A binder for this bacterial four helix bundle protein faced a mixed chemical problem: leucines, valines and tyrosines lay among glutamates and lysines on a helical surface, so covering the nonpolar patches meant accommodating nearby charges too. All structures and outcomes described here came from model predictions, and none from experiment.

The target sequence was: MNSVAYDKAFSFALDIIELYKNLTLKKREYVLSKQILRSGTSIGANIKEGINGQSKKDFLSKISIALKEAEETEYWIELLRYSNYIDDKTSSLLLENCKEIIKILVTTIKTTKMNLKL

The starting design, a 65-residue minibinder of three helices, was the first parent sequence: DKLEAYREIDEVQENVIENGGKVSEADKKRRARAYARLMRLEFAEGELTPEILAAIEKMERYAAQ

The predicted pose of the binder on its target:
């Protein structure tokens, strides 16, 4: 479960890095590209920190942060689409992958909360 | 201000967790408004390209419906 979320977030981070290179080198876009690079690569970083943590509360905290970063990344993808810096095919693929990660993180948070509070 | 926008984004996230990942139309509008406000507060007017500004304005209009 957690390794699936991490594997997907790592693959997504690689896609975000490639997007960042395209935006900065080909489109000379430097505002949104910095934002999406930070948020998009932080998803996996926070999942990894949660997995390496020593308590379920620490895990819950880190996974909650990862969810925040994923939702922020959704916003940046949509803003890039509406501003015409990325096309519909690229934005749809990134959004689909980001939404899959969000669903896994939400399920993980709910399960962890049940284990801690029930 | 920025704190108000971040608080609103956090409230939407709490609802997303409770709703199994789904975002209501009302919460989509709240989030769009909050992020548009953050963009205008974080960046000087000249730092945003006309394309980004136009996209922000579209999201503000959507949020105002």
């Amino acid at each position: 479960m957690n390794s699936v979320a991490y594997d997907k977030a790592f693959s997504f981070a690689l896609d975000i890095i490639e997007l960042y290179k395209n935006l900065t080198l080909k489109k000379r876009e430097y505002v949104l590209s910095k934002q999406i690079l930070r948020s998009g690569t932080s998803i996996g970083a926070n999942i990894k920190e949660g997995i390496n943590g020593q308590s379920k509360k620490d895990f819950l905290s880190k996974i909650s942060i990862a969810l925040k970063e994923a939702e922020e990344t959704e916003y940046w993808i949509e803003l890039l689409r509406y501003s015409n810096y990325i096309d519909d095919k690229t934005s749809s693929l990134l959004l689909e992958n980001c939404k899959e990660i969000i669903k896994i993180l939400v399920t993980t948070i709910k399960t962890t909360k049940m284990n801690l509070k029930l | 201000d920025k704190l108000e926008a971040y608080r609103e984004i956090d409230e939407v996230q709490e609802n997303v967790i409770e709703n199994g990942g789904k975002v209501s139309e009302a919460d989509k509008k709240r989030r769009a408004r909050a992020y548009a406000r953050l963009m205008r507060l974080e960046f000087a007017e000249g730092e945003l390209t006309p394309e980004i500004l136009a996209a922000i304005e579209k999201m503000e209009r959507y949020a105002a419906q």

The first round changed binder glutamate 18 to aspartate and arginine 31 to tyrosine. Glu18 had grazed target Lys110, and Arg31 had brushed target Glu71 and Glu74. The variant ranked far worse, with no reliable binding mode. Removing a positive charge beside two carboxylates may have hurt, although the substitutions were not separated.

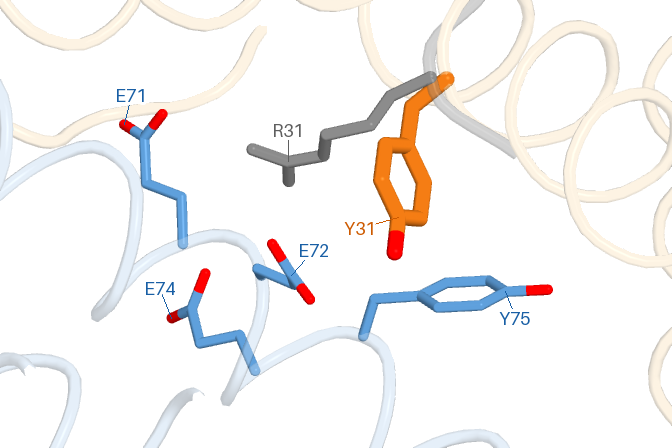
Arginine 31 to tyrosine, overlaid on the parent pose near target Glu71 and Glu74, with the old side chain gray, the new one orange and target residues blue. Here and below, any dashes link polar atoms that lie close in one sampled model; the description keeps to bonds found in a majority of the models.

Next came isoleucine 17 to threonine and glutamate 51 to arginine. In the binder's first helix, Ile17 had rested on target Leu67 and Ile109; in the third, Glu51 had met target Ser83. Predicted affinity was much lower, and the model could not place the binder confidently. A hydroxyl in a nonpolar patch or the charge reversal could have been responsible.

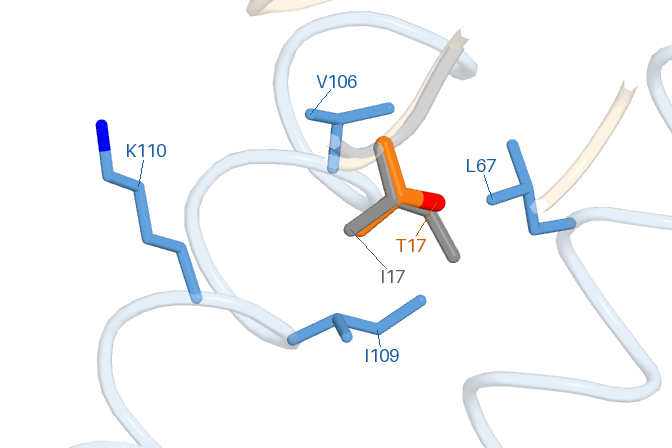
Isoleucine 17 to threonine, with target Leu67 and Ile109.

Round three substituted tyrosine 6 to glutamate and phenylalanine 43 to tyrosine. Tyr6 had no stable partner, while Phe43, in a loop, lay against target Val31 and Gln35. This design scored above the parent sequence and replaced it. Tyr43 kept the Val31 contact and hydrogen-bonded to Gln35, plausibly through its added hydroxyl. Glu6 made no lasting contact, but an indirect contribution remained possible.

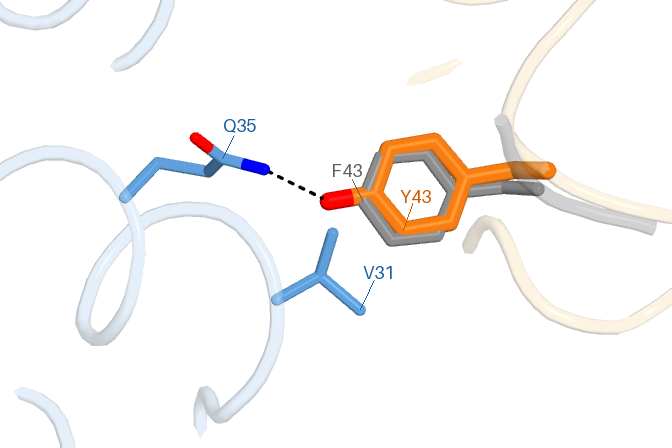
Phenylalanine 43 to tyrosine, with target Val31 and Gln35.

Glutamine 13, in the first helix against target Leu67, Lys68 and Glu71, then went to methionine, and glutamate 42, just reaching target Gln35, to tyrosine. The ranking hardly moved, so the parent sequence stayed. Met13 covered Leu67 and Lys68, and Tyr42 found no steady partner, suggesting that the glutamine's amide was dispensable.

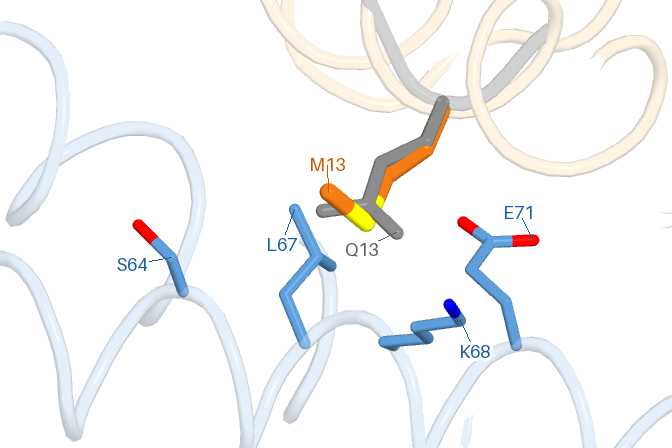
Glutamine 13 to methionine, with target Leu67, Lys68 and Glu71.

Round five paired glutamine 13 to valine, at that same site, with tyrosine 35 to serine, replacing a second-helix ring that lay on target Glu72 and Tyr75. The variant scored level with the parent sequence and was set aside. Val13 retained all three neighbors, Ser35 only Tyr75. A new salt bridge from binder Arg31 to target Glu71 may have offset the lost ring.

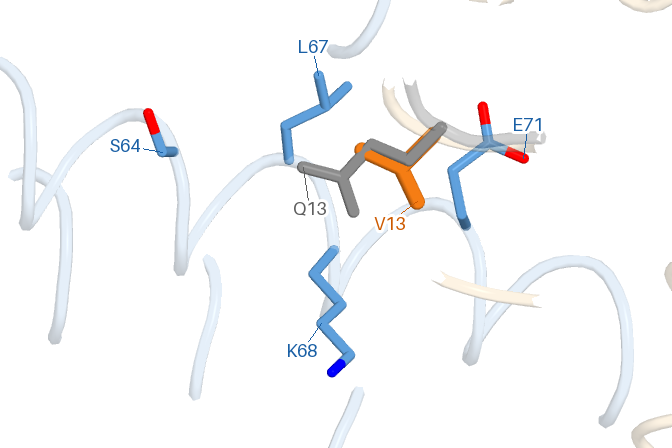
Glutamine 13 to valine, with target Leu67, Lys68 and Glu71.

Isoleucine 17 to alanine and tyrosine 35 to threonine followed, altering the residues over target Leu67 and Ile109 and over Glu72 and Tyr75, respectively. The result was far inferior by the score and had no dependable pose. Since serine had been tolerated at 35, suspicion fell on alanine's short reach.

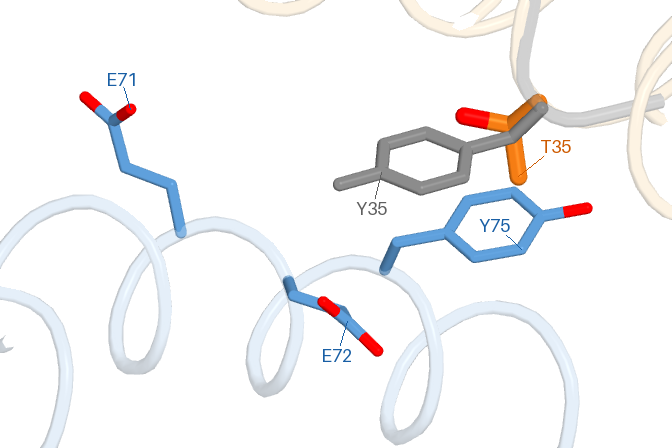
Tyrosine 35 to threonine, overlaid on the parent pose near target Glu72 and Tyr75.

Round seven took isoleucine 17 to glycine and tyrosine 43 to glutamine, the former from target Leu67 and Ile109, the latter from target Val31 and Gln35. Together they were predicted to impair binding severely, and the docking became uncertain. Both removed nonpolar surface, and glycine may also have loosened the helix.

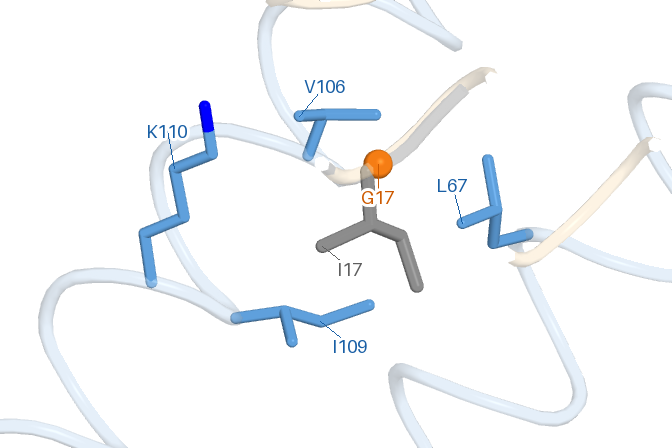
Isoleucine 17 to glycine, with target Leu67 and Ile109.

In round eight, isoleucine 17 to methionine, again over target Leu67 and Ile109, accompanied glutamate 47 to valine, in a loop skimming target Val31. The design ranked worse. Met17 reached target Leu67, Val106, Ile109 and Lys110, with a backbone hydrogen bond to the lysine, while Val47 stayed marginal. These broader contacts did not explain the decline.

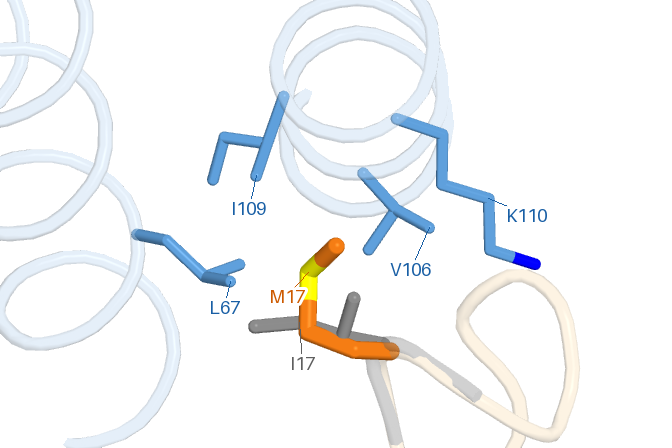
Isoleucine 17 to methionine, with target Leu67, Val106, Ile109 and Lys110.

The third helix then received lysine 58 to phenylalanine and methionine 59 to tyrosine. Lys58 had brushed target Tyr82, and Met59 had nestled against target Tyr75 and Tyr82. Predicted affinity was essentially unchanged, and neither was kept. Phe58 settled on Tyr82 while Tyr59 moved to target Leu79, apparently trading one contact for another.

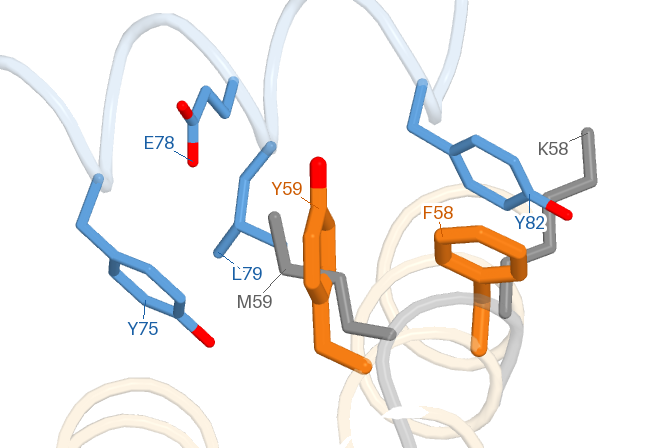
Methionine 59 to tyrosine and lysine 58 to phenylalanine, with target Tyr75, Leu79 and Tyr82.

Round ten combined glutamate 51 to methionine with alanine 55 to leucine. Glu51 had lightly touched target Ser83 and Tyr85; Ala55 had sat against target Tyr82 and Ser83. The pair scored far below the parent sequence. Both new side chains made only glancing contacts, and binder Ile52 lost target Tyr85, as though leucine were too bulky for a close approach.

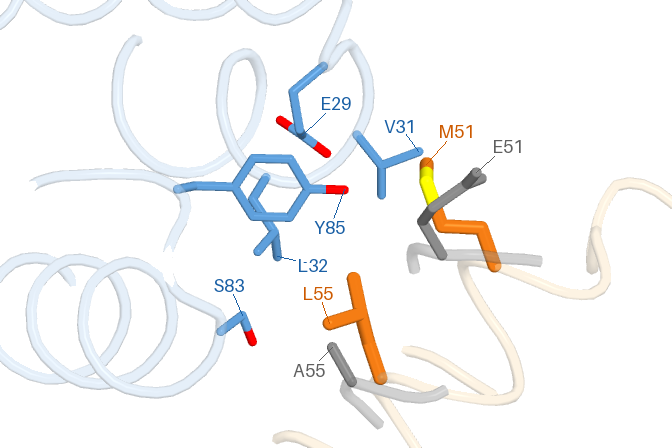
Alanine 55 to leucine and glutamate 51 to methionine, with the old binder overlaid on the new pose near target Leu32, Ser83 and Tyr85.

Glutamine 13 to alanine and isoleucine 17 to valine next trimmed the side chains facing target Leu67, Lys68, Glu71 and Ile109. The score was comparable, and the parent sequence remained. Ala13 scarcely reached its neighbors, but Val17 still held Ile109, perhaps preserving enough nonpolar contact.

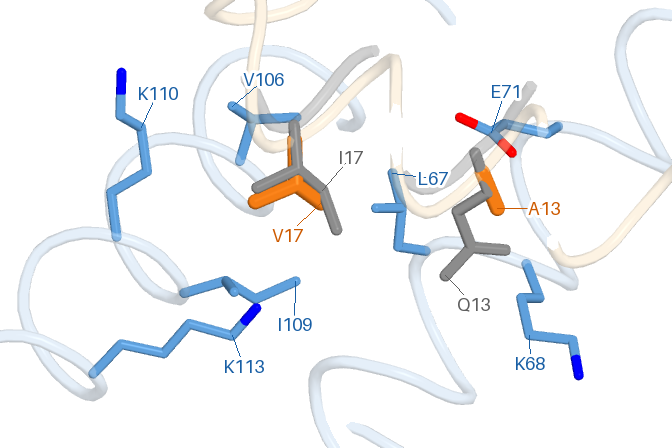
Isoleucine 17 to valine and glutamine 13 to alanine, with target Leu67, Lys68, Glu71 and Ile109.

Round twelve made threonine 49 to tryptophan, at a loop residue hydrogen-bonded to target Tyr85, and alanine 55 to leucine, beside target Tyr82 and Ser83. Predicted affinity was lower. Trp49 had no persistent contact, Leu55 lay on target Leu32, and binder Ile52 and Met59 both lost packing. Crowding at 55 was again plausible, though the missing hydrogen bond confounded it.

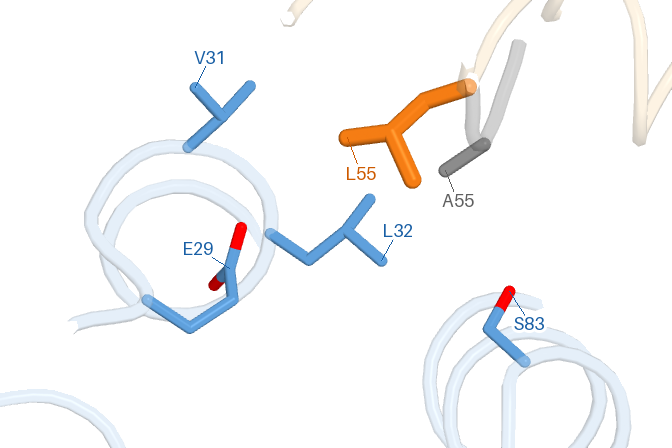
Alanine 55 to leucine, with the old binder overlaid on the new pose near target Leu32 and Ser83.

Isoleucine 17 to phenylalanine was then tried with glycine 21 to isoleucine. Ile17 had covered target Leu67 and Ile109, and the loop glycine had just reached target Val106. This variant ranked much worse and lacked a convincing pose. The ring may have fitted poorly, or a branched residue may have strained a turn that needed glycine.

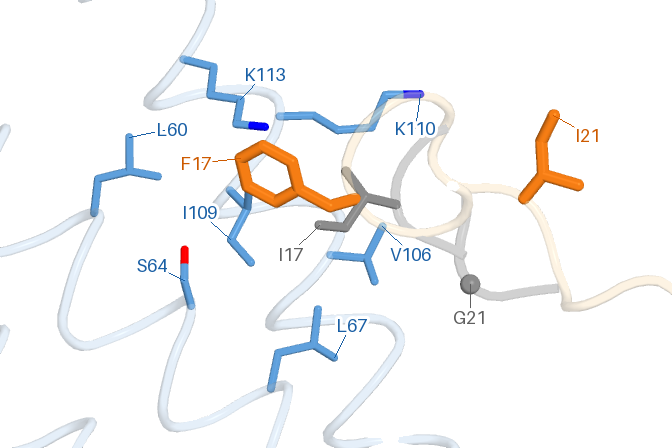
Isoleucine 17 to phenylalanine and glycine 21 to isoleucine, overlaid on the parent pose near target Leu67, Val106 and Ile109.

Round fourteen introduced glutamine 13 to aspartate, facing target Leu67, Lys68 and Glu71, and threonine 49 to valine, at the hydrogen bond to target Tyr85. The design was inferior by the score. Asp13 put a negative charge beside Glu71, a likely repulsion given that uncharged replacements had been tolerated. Val49 also kept only packing against Tyr85.

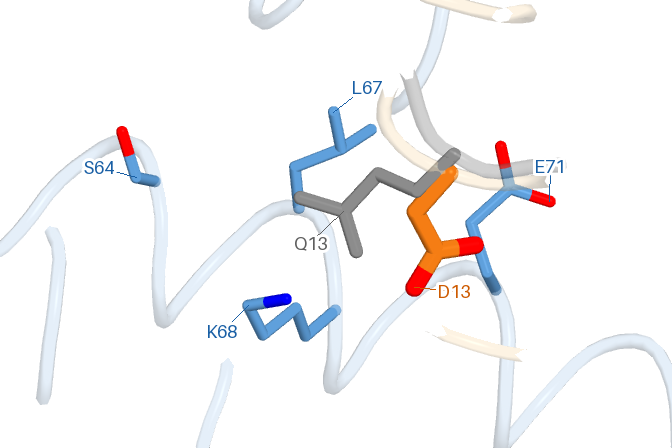
Glutamine 13 to aspartate, with target Lys68 and Glu71.

Isoleucine 17 to tyrosine, over target Leu67 and Ile109, came next with arginine 37 to lysine, at a position without steady target contact. The substitutions were predicted to improve binding greatly, and this became the parent sequence. Tyr17 spread across target Val106, Ile109 and Lys110, with a backbone hydrogen bond to the last, while Lys37 remained uninvolved. The pose shifted: binder Lys28 formed a salt bridge with target Glu78, and binder Met39 and Tyr43 left target Trp76 and Val31, respectively. The ring probably favored this new seating, since it could cover both nonpolar residues and the lysine's hydrocarbon stem.

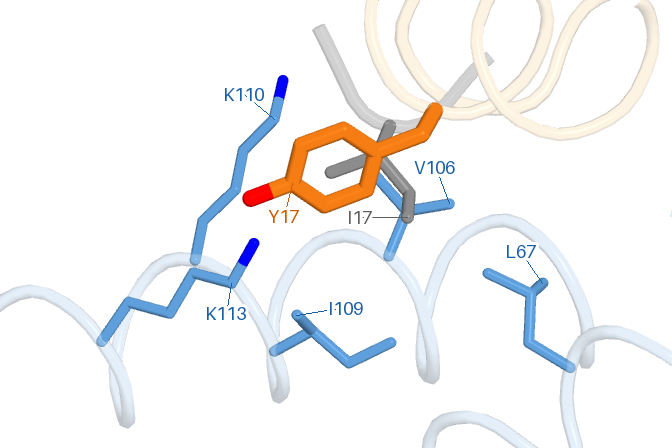
Isoleucine 17 to tyrosine, with target Val106, Ile109 and Lys110.

Round sixteen changed tyrosine 17 to leucine, on target Val106, Ile109 and Lys110, and glutamate 18 to aspartate, at the edge of that lysine. Predicted affinity was far lower. Leu17 touched target Leu67, Val106 and Ile109, but neither new residue held Lys110. The pose moved, older contacts returned and the Lys28 salt bridge vanished, consistent with tyrosine having supported the newer arrangement.

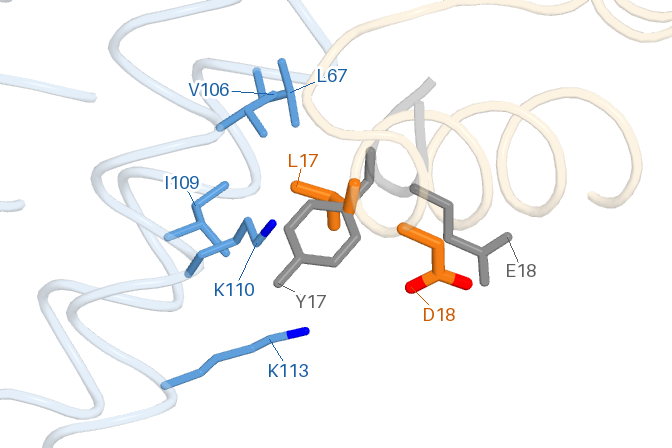
Tyrosine 17 to leucine and glutamate 18 to aspartate, with target Leu67, Val106, Ile109 and Lys110.

Tyrosine 17 to isoleucine, at the same patch, was then joined by arginine 31 to leucine. Arg31 now bridged to target Glu74 and Glu78 and leaned on target Tyr75. The variant scored far below the parent sequence. Ile17 kept the backbone hydrogen bond but exchanged target Val106 for Leu67, and Leu31 engaged nothing consistently. Losing the ring and losing the salt bridges could each have been costly.

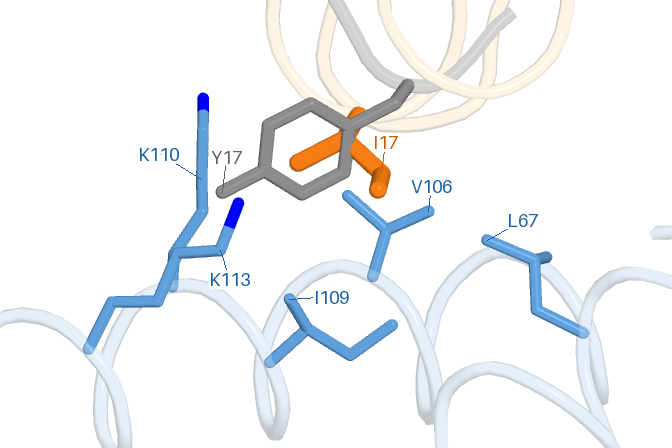
Tyrosine 17 to isoleucine, with target Leu67, Val106, Ile109 and Lys110.

Round eighteen substituted glutamine 13 to histidine, against target Lys68 and Glu71, and methionine 39 to leucine, against target Gln35. It ranked far worse. His13 hydrogen-bonded to Glu71 and Leu39 found target Trp76, but the pose shifted and binder Lys28 lost target Glu78. The local gains seemed to come at the expense of the overall fit.

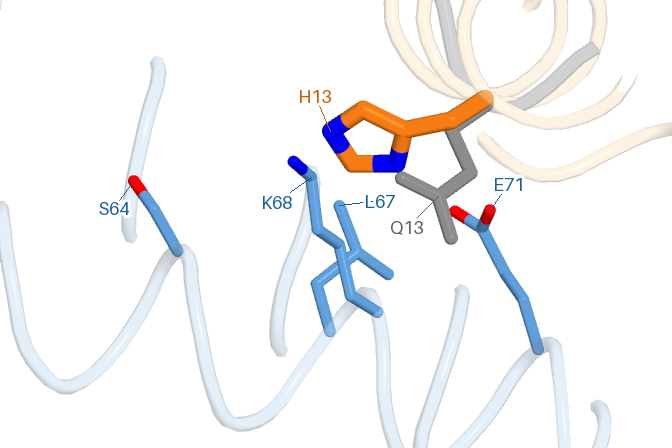
Glutamine 13 to histidine, with target Leu67, Lys68 and Glu71.

The best design was therefore that of round fifteen, carrying Glu6, Tyr17, Lys37 and Tyr43. It was far superior to the start by the score, and its predicted interface was confident.

Its sequence was: DKLEAEREIDEVQENVYENGGKVSEADKKRRARAYAKLMRLEYAEGELTPEILAAIEKMERYAAQ

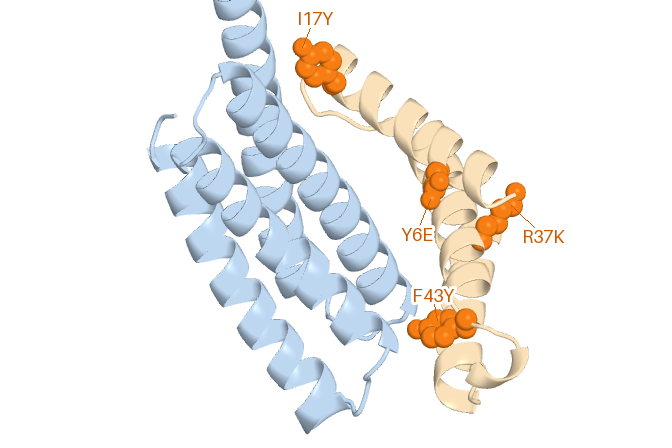
The final complex, with the target pale blue, the binder pale orange and side chains differing from the start as orange spheres.

The predictions favored a tyrosine at binder position 17 over target Val106, Ile109 and Lys110, although its substitution was never tested alone. They also favored complementary charges: binder Asp10 against target Lys68, and binder Lys28 and Arg31 at the acidic patch of target Glu74 and Glu78. On the third helix, the preferred design placed a small Ala55 against target Val31 and Leu32, a flexible, nonpolar Met59 among target Leu32, Tyr75, Trp76 and Leu79, and an aromatic Tyr62 beside target Tyr82. Position 13 accepted several uncharged side chains in the earlier pose, and Tyr43 no longer made steady contact in the final one. Judging from paired substitutions, the predictions disfavored glycine, alanine or threonine at 17, an acid at 13, bulk at 21 or 55, and loss of the positive charge at 31.